# Side-chain chemistry at a nanobody interface with deuterolysin

A surface that mixes charged and nonpolar groups poses a double problem for a binder: it must cover exposed hydrocarbon while offering partners to the charges that it takes out of water. The site examined here, on the metalloprotease deuterolysin from Pyricularia, was of this kind, with leucines, isoleucines and a phenylalanine lying among acidic residues and lysines. All structures and effects on binding were computed, and none was measured.

Target sequence: MLFLFILGYLYTPATSAFINTGTFLQPINNYKEFSNDIHGALNKRAYIQKGSQCSSSEASEIRGALESCAVLAQHAFHAVKSDEELFEFIFKTDSTDIQDLVEQNFKKLYEECSRKEDEVYITCEDETGKCKENQGYKNVLGYARIAKEQIVICPNFFNQPESSSEITATNQDTTIMHELAHIILDLPEDFGYEWTGVHKLDSTKSIKNPDSYVIFAQCARYGSCY

Starting nanobody sequence: QVQLVESGGGLVQAGGSLRLSCAVSGRTSRLNAMGWFRQAPGKEREFVAGIILYSDKTYVADSAKGRFTISRDNAKNSVYLQMDSLKPEDTALYYCAASGNLYALTLYLPEKYTYWGQGTQVTVSS

Co-folded model of the target and the binder:
């Protein structure tokens, strides 16, 4: 809200000192900025904000998922330009302008998964009831409330593995990346899920589809997608 | 969660210069592109110039090429449009706009921009 910045910004409930970053996105000189420090940053940050309604065990699992998400984003970031065949296979284009966009998007996901930016509030409290609404669908693990910049972690999230080399598996780390893509990349819609849904998209929808980023990152980390 | 405020418009004689400013506040780290658009009375909003923030590549509409320059100042979270050799047909309301998911081929499309300023008037007299 505009209004928050006028008031000197001390108000924000997520503050967070973090909400008002004030700095434009810089050109990526990216390899040096990010390859050297992932574990140090993660070890020194609170990953789950006060009032999250996550138990200590749940918060620990979410922290592991965030760490694994950061690793996925790092592999994906490097693969955008180093594996152009994978890039074209998932994003349906060889455009260098779109490669630059997607590379930047994985940097954004990395920074949030590693909590360097810590812009998104993660909670286990399902205020909207959406976790219950979808209990008949076994794959409801969490969801994004984009306007609130909030991810809700559903109980079934904790029944999934942290990560998996099965490219199309839904895991804790891929769920986190998927929901962060909605918020951090401003992608309000899901145009396709999983391998089949991702594969059918053209380039314009692929770059706006959270699961296209997730599948690319899985492929980059574990190989063998084309 | 992003606000854009334009300034620097005014009345200028043909052949003169103006520099428009766009001050940006809010979650600016998520923005990947900024653009300047203009709208003359009775016309649709048209692209003037744009910048891709993650590469610093700039683009200028053919009608303004060689006369207008877009730039940015990260310390001030501002984007500028330097307008030289102004013509009466440059008279319009000039808008600053921003988005988090643009690239070069979509930079000129006003419907792809999420955030808009209120506009600043530029009037070029002959």
């Amino acid at each position: 809200m505009l209004f928050l910045f006028i008031l000197g910004y001390l108000y924000t409930p997520a503050t967070s000192a973090f909400i008002n970053t004030g700095t434009f996105l810089q050109p990526i000189n990216n390899y040096k900025e990010f390859s050297n420090d992932i574990h140090g940053a993660l070890n020194k940050r609170a990953y789950i904000q006060k009032g999250s309604q996550c138990s200590s065990s749940e918060a620990s699992e979410i922290r592991g998922a965030l760490e694994s998400c950061a690793v996925l984003a790092q592999h994906a970031f490097h693969a955008v330009k180093s594996d152009e065949e994978l890039f074209e296979f998932i994003f349906k284009t060889d455009s260098t302008d779109i490669q630059d966009l997607v590379e930047q998007n994985f940097k954004k996901l990395y920074e949030e998964c590693s909590r360097k930016e810590d812009e998104v509030y993660i909670t286990c409290e399902d205020e909207t009831g959406k976790c219950k609404e979808n209990q008949g669908y076994k794959n409801v693990l969490g969801y994004a409330r984009i306007a609130k910049e909030q991810i809700v972690i559903c109980p079934n999230f904790f029944n999934q593995p942290e990560s998996s080399s099965e490219i199309t598996a839904t895991n804790q780390d891929t769920t986190i990346m998927h929901e962060l893509a909605h918020i951090i990349l401003d992608l309000p819609e899901d145009f396709g899920y999983e391998w089949t849904g991702v594969h059918k998209l053209d380039s314009t929808k692929s770059i706006k589809n959270p699961d296209s980023y997730v599948i690319f990152a899985q492929c980059a980390r574990y190989g063998s997608c084309y | 969660q992003v606000q854009l405020v334009e300034s620097g418009g005014g009345l200028v004689q043909a052949g003169g210069s103006l520099r428009l400013s766009c001050a940006v506040s809010g979650r600016t780290s998520r923005l990947n592109a900024m653009g300047w658009f203009r709208q003359a009375p009775g016309k649709e909003r048209e692209f003037v110039a744009g910048i891709i923030l993650y590469s610093d590549k700039t683009y200028v509409a053919d009608s303004a090429k060689g006369r207008f320059t877009i730039s940015r100042d990260n310390a001030k979270n501002s984007v500028y449009l330097q307008m030289d050799s102004l013509k009466p047909e440059d008279t319009a309301l000039y808008y600053c706009a921003a988005s988090g998911n643009l690239y070069a081929l979509t930079l000129y499309l006003p419907e792809k921009y999420t955030y808009w300023g209120q506009g600043t008037q530029v009037t070029v007299s002959s």

Residues were numbered sequentially along each chain, not by an antibody scheme. Each candidate carried one swap in the nanobody and was compared with the reference, meaning the best design up to that point.

In the starting model, the nanobody's first binding loop, CDR1, faced the target's Lys108, Glu119 and Glu149. CDR2 lay along the helix bearing Asp97, Leu101 and Gln104, while CDR3 reached Ile98 and Ile207. Several framework residues gathered around the target's Phe24.

## The CDR3 and CDR2 contact surfaces

With p.Tyr103Val in CDR3, the candidate ranked lower than the starting design. The tyrosine had rested against the target's Ile98 and Ile207, whereas the valine variant could not be placed reliably on the target. Valine is nonpolar but short, and it may have lacked the reach to cover both isoleucines.

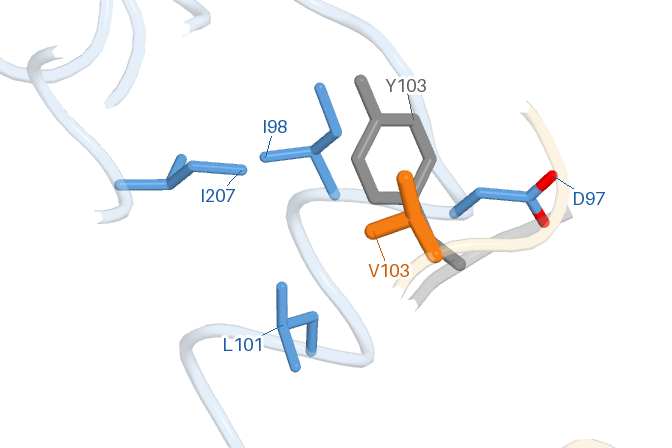
The p.Tyr103Val swap near target Asp97, Ile98, Leu101 and Ile207, with the old side chain in gray, the new one in orange and target residues in blue. The close-ups each come from a single predicted structure, whose polar contacts are dashed; the text counts only contacts that most of the models share.

The CDR3 swap p.Gly100Thr left predicted affinity about level. Glycine had only grazed the target's Lys108. Threonine formed a hydrogen bond to the target's Asp186, and the nanobody's Arg30 gained one to the backbone of Ile183. These bonds brought no net advantage in this setting, and the swap was not retained.

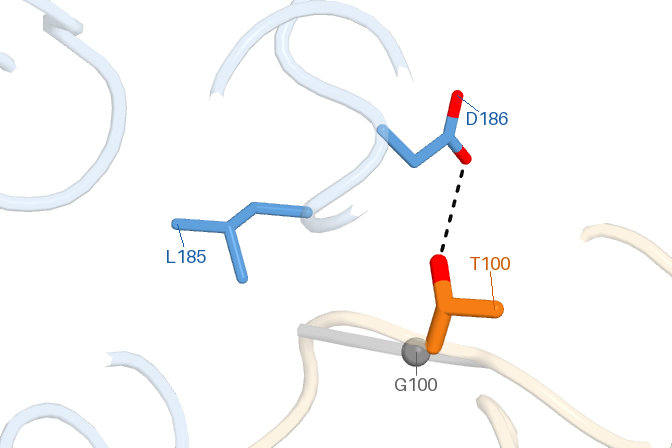
The p.Gly100Thr swap beside target Leu185 and Asp186.

In CDR2, p.Leu53Phe was disfavored by the calculation. Leucine had nestled against the target's Phe24, but with phenylalanine no dependable binding arrangement emerged. Although aromatic rings often pair well, nanobody framework residues already surrounded Phe24, so a larger, stiffer side chain may have found too little room.

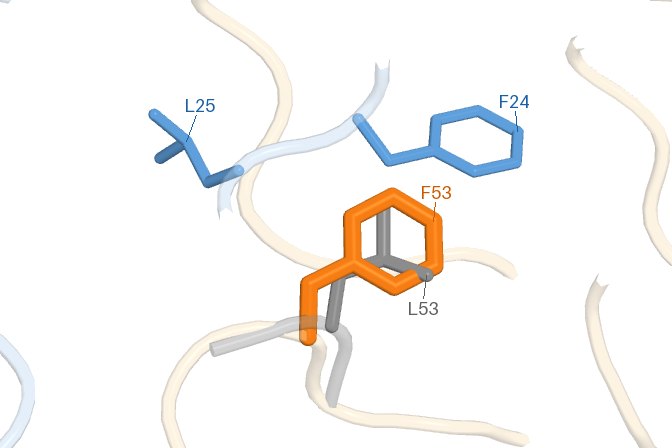
The p.Leu53Phe swap beside target Phe24 and Leu25.

The candidate bearing p.Ala104Arg in CDR3 scored about the same as the reference. Alanine had brushed the target's Asp97; arginine lay against it and formed a salt bridge, while the backbone of the nanobody's Gly26 gained a hydrogen bond to Thr21. The cost of ordering and dehydrating a long, charged side chain may have canceled the benefit, and alanine stayed.

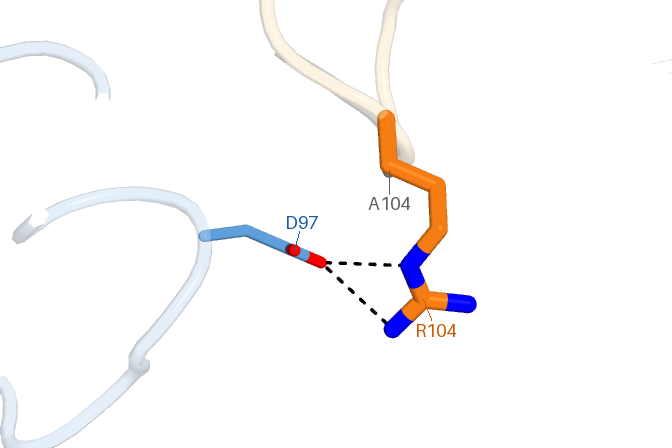
The p.Ala104Arg swap beside target Asp97.

## CDR1 and CDR3 around the acidic residues

The prediction was also indifferent to p.Ser29Tyr in CDR1. Serine had made only glancing contacts, including with the target's Lys108 and Glu119. Tyrosine hydrogen-bonded to the target's Glu112 and Glu119 and leaned on Glu117 and Glu119. Since exposed carboxylates are already well satisfied by water, the new bonds may simply have replaced equivalent ones.

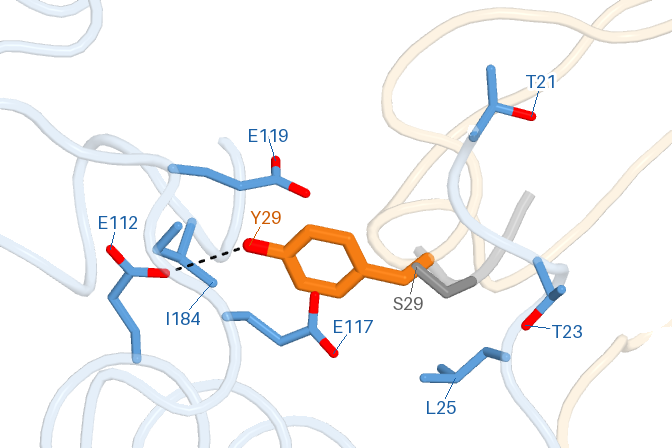
The p.Ser29Tyr swap among target residues including Glu112, Glu117 and Glu119.

The CDR3 swap p.Leu105Glu came out ahead in the prediction and became the reference. Neither leucine nor glutamate touched the target consistently, so the contacts did not explain the gain. An effect on the loop's shape or exposure to water was possible but not demonstrated.

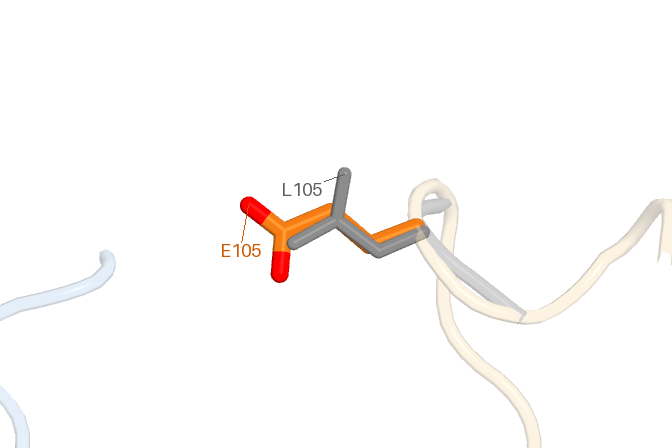
The p.Leu105Glu swap, with no target residue close enough to be drawn.

Against this reference, p.Arg27Gly in CDR1 ranked about equally and was set aside. Arginine had lain along the target's Glu119 and Glu149, hydrogen-bonding to the backbone of the former and forming a salt bridge with the latter. Glycine kept no lasting contact. An apparently well-connected side chain was therefore dispensable in this candidate, at least when glycine took its place.

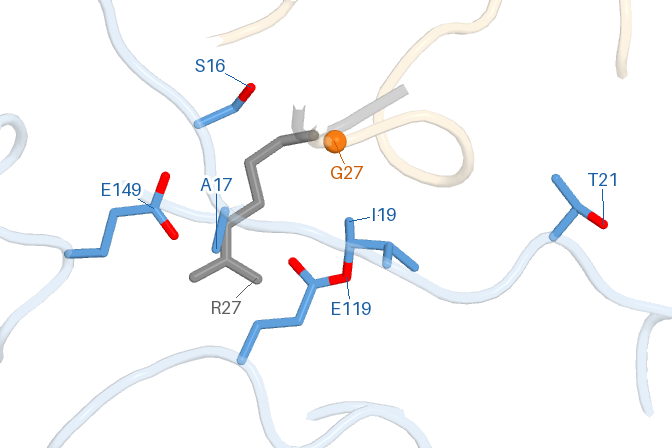
The p.Arg27Gly swap near target Thr21, Glu119 and Glu149.

When p.Gly100Thr was tried again, now alongside Glu105, it scored above the reference and was carried forward. In place of glycine's faint contact with the target's Lys108, threonine made a backbone hydrogen bond to that lysine and again bonded to Asp186. The nanobody's Arg27 lost its close packing with Glu149. A small hydroxyl-bearing side chain is a natural partner for aspartate, but that bond had also formed in the earlier, neutral attempt. The benefit thus seemed to depend on the rest of the loop.

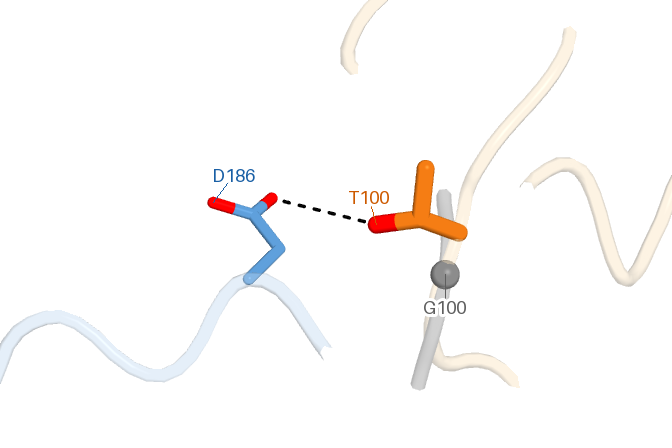
The p.Gly100Thr swap beside target Asp186, in the design carrying Glu105.

## Along the Asp97 helix and the neighboring loops

Predicted affinity was essentially unchanged by p.Tyr54Phe in CDR2. Tyrosine had covered the target's Asp100, Leu101 and Gln104, and phenylalanine preserved these contacts while also reaching Leu25. The ring appeared to do the work, with little contribution from the hydroxyl. The reference kept its tyrosine.

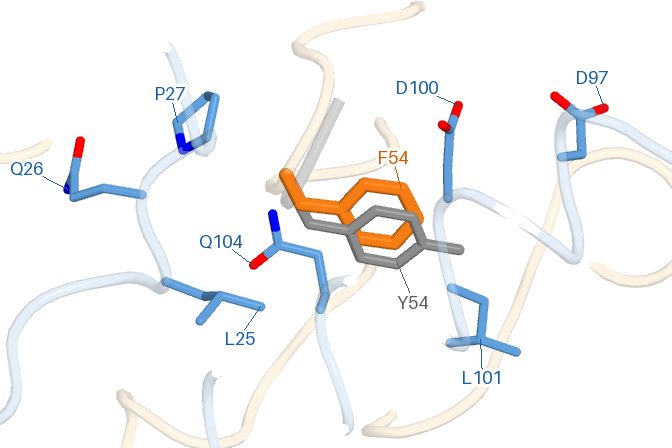
The p.Tyr54Phe swap near target Leu25, Asp100, Leu101 and Gln104.

The CDR1 candidate p.Arg27Thr fell behind in the prediction. Arginine had formed salt bridges with the target's Glu119 and Glu149, whereas threonine merely skimmed Thr21. Loss of charge was an incomplete explanation, because glycine had been tolerated here. The branched threonine may have suited the loop's backbone less well, or the arginine may have mattered more in the newer reference.

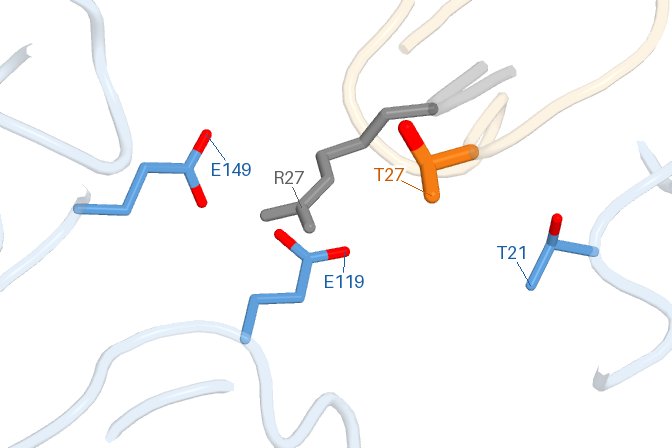
The p.Arg27Thr swap near target Thr21, Glu119 and Glu149.

The calculation favored p.Ala104Gly in CDR3, which entered the reference. Glycine, like alanine, made only marginal contact with the target's Asp97. The differences lay elsewhere: the nanobody's Tyr103 now also lay against Leu101, and Arg27 regained its packing with Glu149. As even arginine had been accommodated at position 104, simple crowding seemed unlikely. More plausibly, glycine's backbone freedom let the adjacent ring settle further onto the helix.

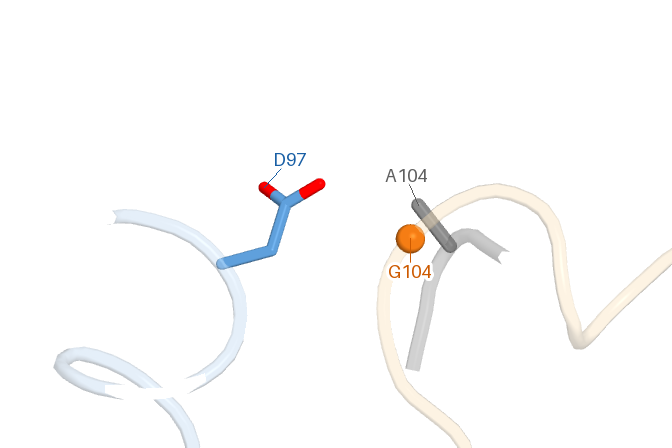
The p.Ala104Gly swap beside target Asp97.

With p.Asn32Asp in CDR1, predicted affinity was much higher, and this candidate became the reference. Asparagine had sat loosely near the target's Leu25, Leu101 and Lys108. Aspartate formed a salt bridge with Lys108, and the nanobody's Tyr103 extended its contact to Asp97. Because the two side chains are almost the same size, the gain probably came from placing a negative charge beside the lysine without having to make room for it.

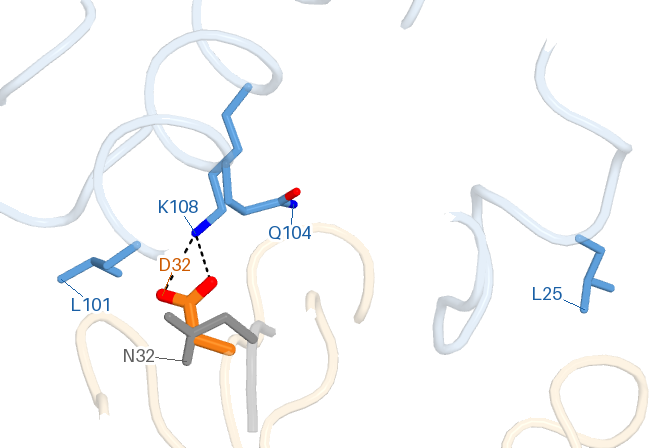
The p.Asn32Asp swap near target Leu25, Leu101, Gln104 and Lys108.

## The patch around Ile98 and Ile207

The CDR3 swap p.Tyr103Arg scored far below the reference. Tyrosine had spanned the target's Asp97, Ile98, Leu101 and Ile207. Arginine left this patch, lying against Leu187 and Lys208 and hydrogen-bonding to the backbone of Asp186, and the nanobody shifted on the target. Its Asn101 gained contacts with Asp186 and its Arg27 with Glu119, but the hydrogen bonds from Ser29 to Glu119 and from Thr100 to Asp186 were lost. The new contacts apparently could not make up for removing the ring from a largely nonpolar surface.

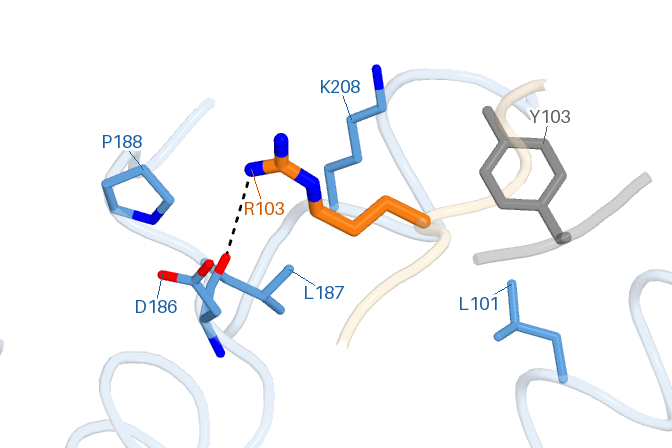
The p.Tyr103Arg swap near target Leu101, Asp186, Leu187 and Lys208, with the old binder laid onto the new pose.

At the same position, p.Tyr103Phe ranked alongside the reference without replacing it. Phenylalanine reproduced tyrosine's contacts with the target's Asp97, Ile98, Leu101 and Ile207. This comparison isolated the hydroxyl and suggested that it added little.

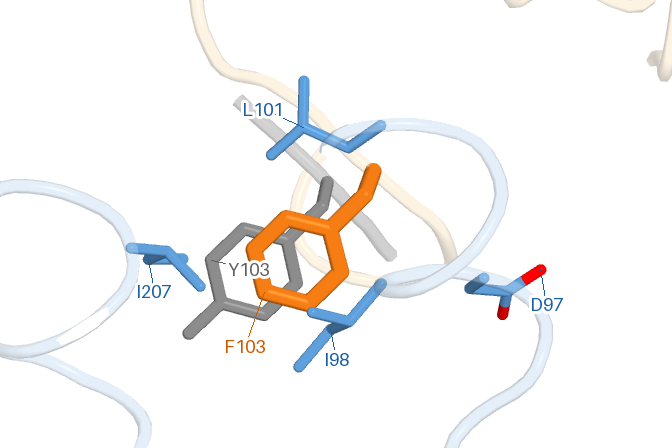
The p.Tyr103Phe swap against target Asp97, Ile98, Leu101 and Ile207.

The calculation strongly disfavored p.Tyr103Asp. The ring's contacts gave way to a model in which the nanobody's placement was uncertain, so no new contacts could be trusted. A short carboxylate would be expected to cover the nonpolar patch poorly and to repel the target's Asp97. Together, the valine, arginine, phenylalanine and aspartate variants pointed to a need for a broad, uncharged side chain.

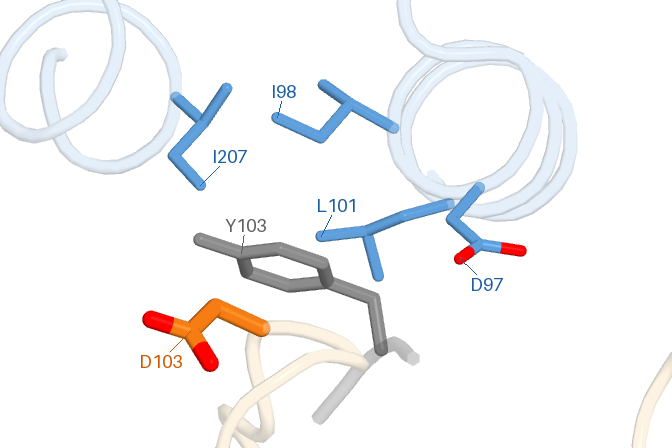
The p.Tyr103Asp swap near target Asp97, Ile98, Leu101 and Ile207, with the variant laid onto the earlier design's pose.

## The glutamate pair and the CDR2 rim

Predicted affinity was lower for p.Arg30Tyr in CDR1. Arginine had formed salt bridges with the target's Glu119 and Glu149, hydrogen-bonded to the backbone of Ile183 and rested on Ile184. Tyrosine kept the Ile184 contact and a backbone hydrogen bond to Lys108, lay against that lysine and bonded to the target's Glu112, but the salt bridges and the Ile183 bond were gone. The pose moved, with the nanobody's Asn77 gaining a bond to Thr23 and its Ser29 losing one to Glu119. A neutral ring seemed a poor substitute for a cation that served both glutamates.

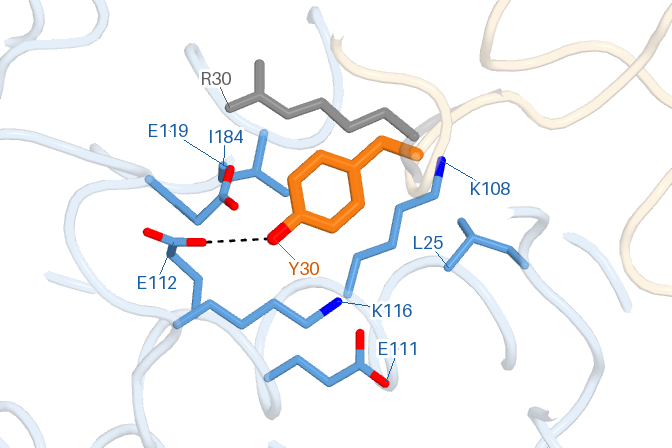
The p.Arg30Tyr swap near target Lys108, Glu112, Glu119 and Ile184.

The CDR2 swap p.Tyr59Phe made no appreciable difference to the ranking and was not kept. Tyrosine had only just reached the target's Asp97, and phenylalanine had no persistent contact, as might be expected of a peripheral position with little to lose.

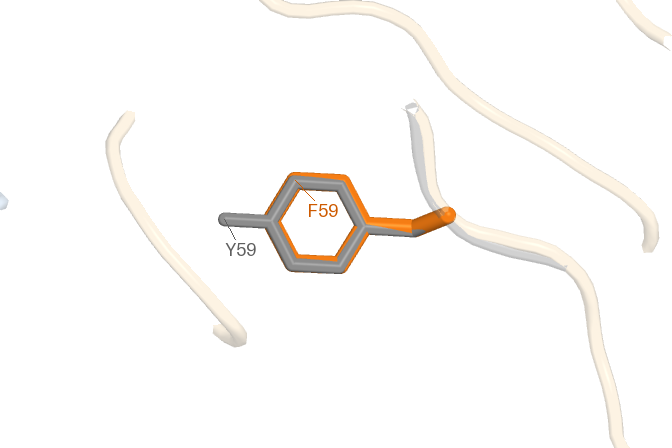
The p.Tyr59Phe swap, with the old binder laid onto the new pose and no target residue close enough to be drawn.

## The resulting interface

The best design carried p.Asn32Asp + p.Gly100Thr + p.Ala104Gly + p.Leu105Glu. It ranked far higher than the starting nanobody in the prediction, and its interface was modelled with confidence.

Final nanobody sequence: QVQLVESGGGLVQAGGSLRLSCAVSGRTSRLDAMGWFRQAPGKEREFVAGIILYSDKTYVADSAKGRFTISRDNAKNSVYLQMDSLKPEDTALYYCAASTNLYGETLYLPEKYTYWGQGTQVTVSS

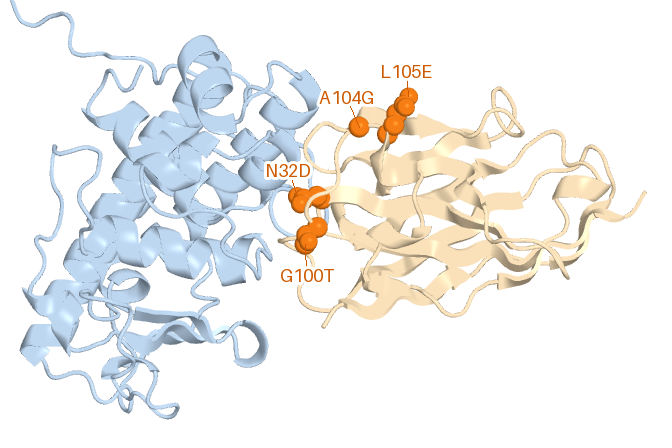
The whole final complex, with the target in pale blue, the binder in pale orange and the side chains that differ from the start as orange spheres.

The predictions favored a binder that combined aromatic cover with well-placed charges. Nanobody position 103 called for tyrosine or phenylalanine over the target's Ile98, Leu101 and Ile207, and either ring served at position 54, against the target's Asp100, Leu101 and Gln104. In CDR1, the preferred residues were aspartate at 32, opposite Lys108, and arginine at 30, engaging Glu119 and Glu149. Within CDR3, the calculation favored glycine at 104, glutamate at 105 and, with that glutamate present, threonine at 100 facing Asp186. The nanobody's Lys57 also paired with Asp97, and its Lys112 lay near the like-charged Lys208 of the target, but neither position was tested.

The swaps to avoid, on these predictions, were a small or charged residue at nanobody position 103, phenylalanine at 53, tyrosine at 30 and threonine at 27. Extra polar contacts from positions 29 and 104 brought no computed gain. The clearest improvement came from giving the target's Lys108 a short acidic partner while an aromatic ring stayed on the nonpolar patch.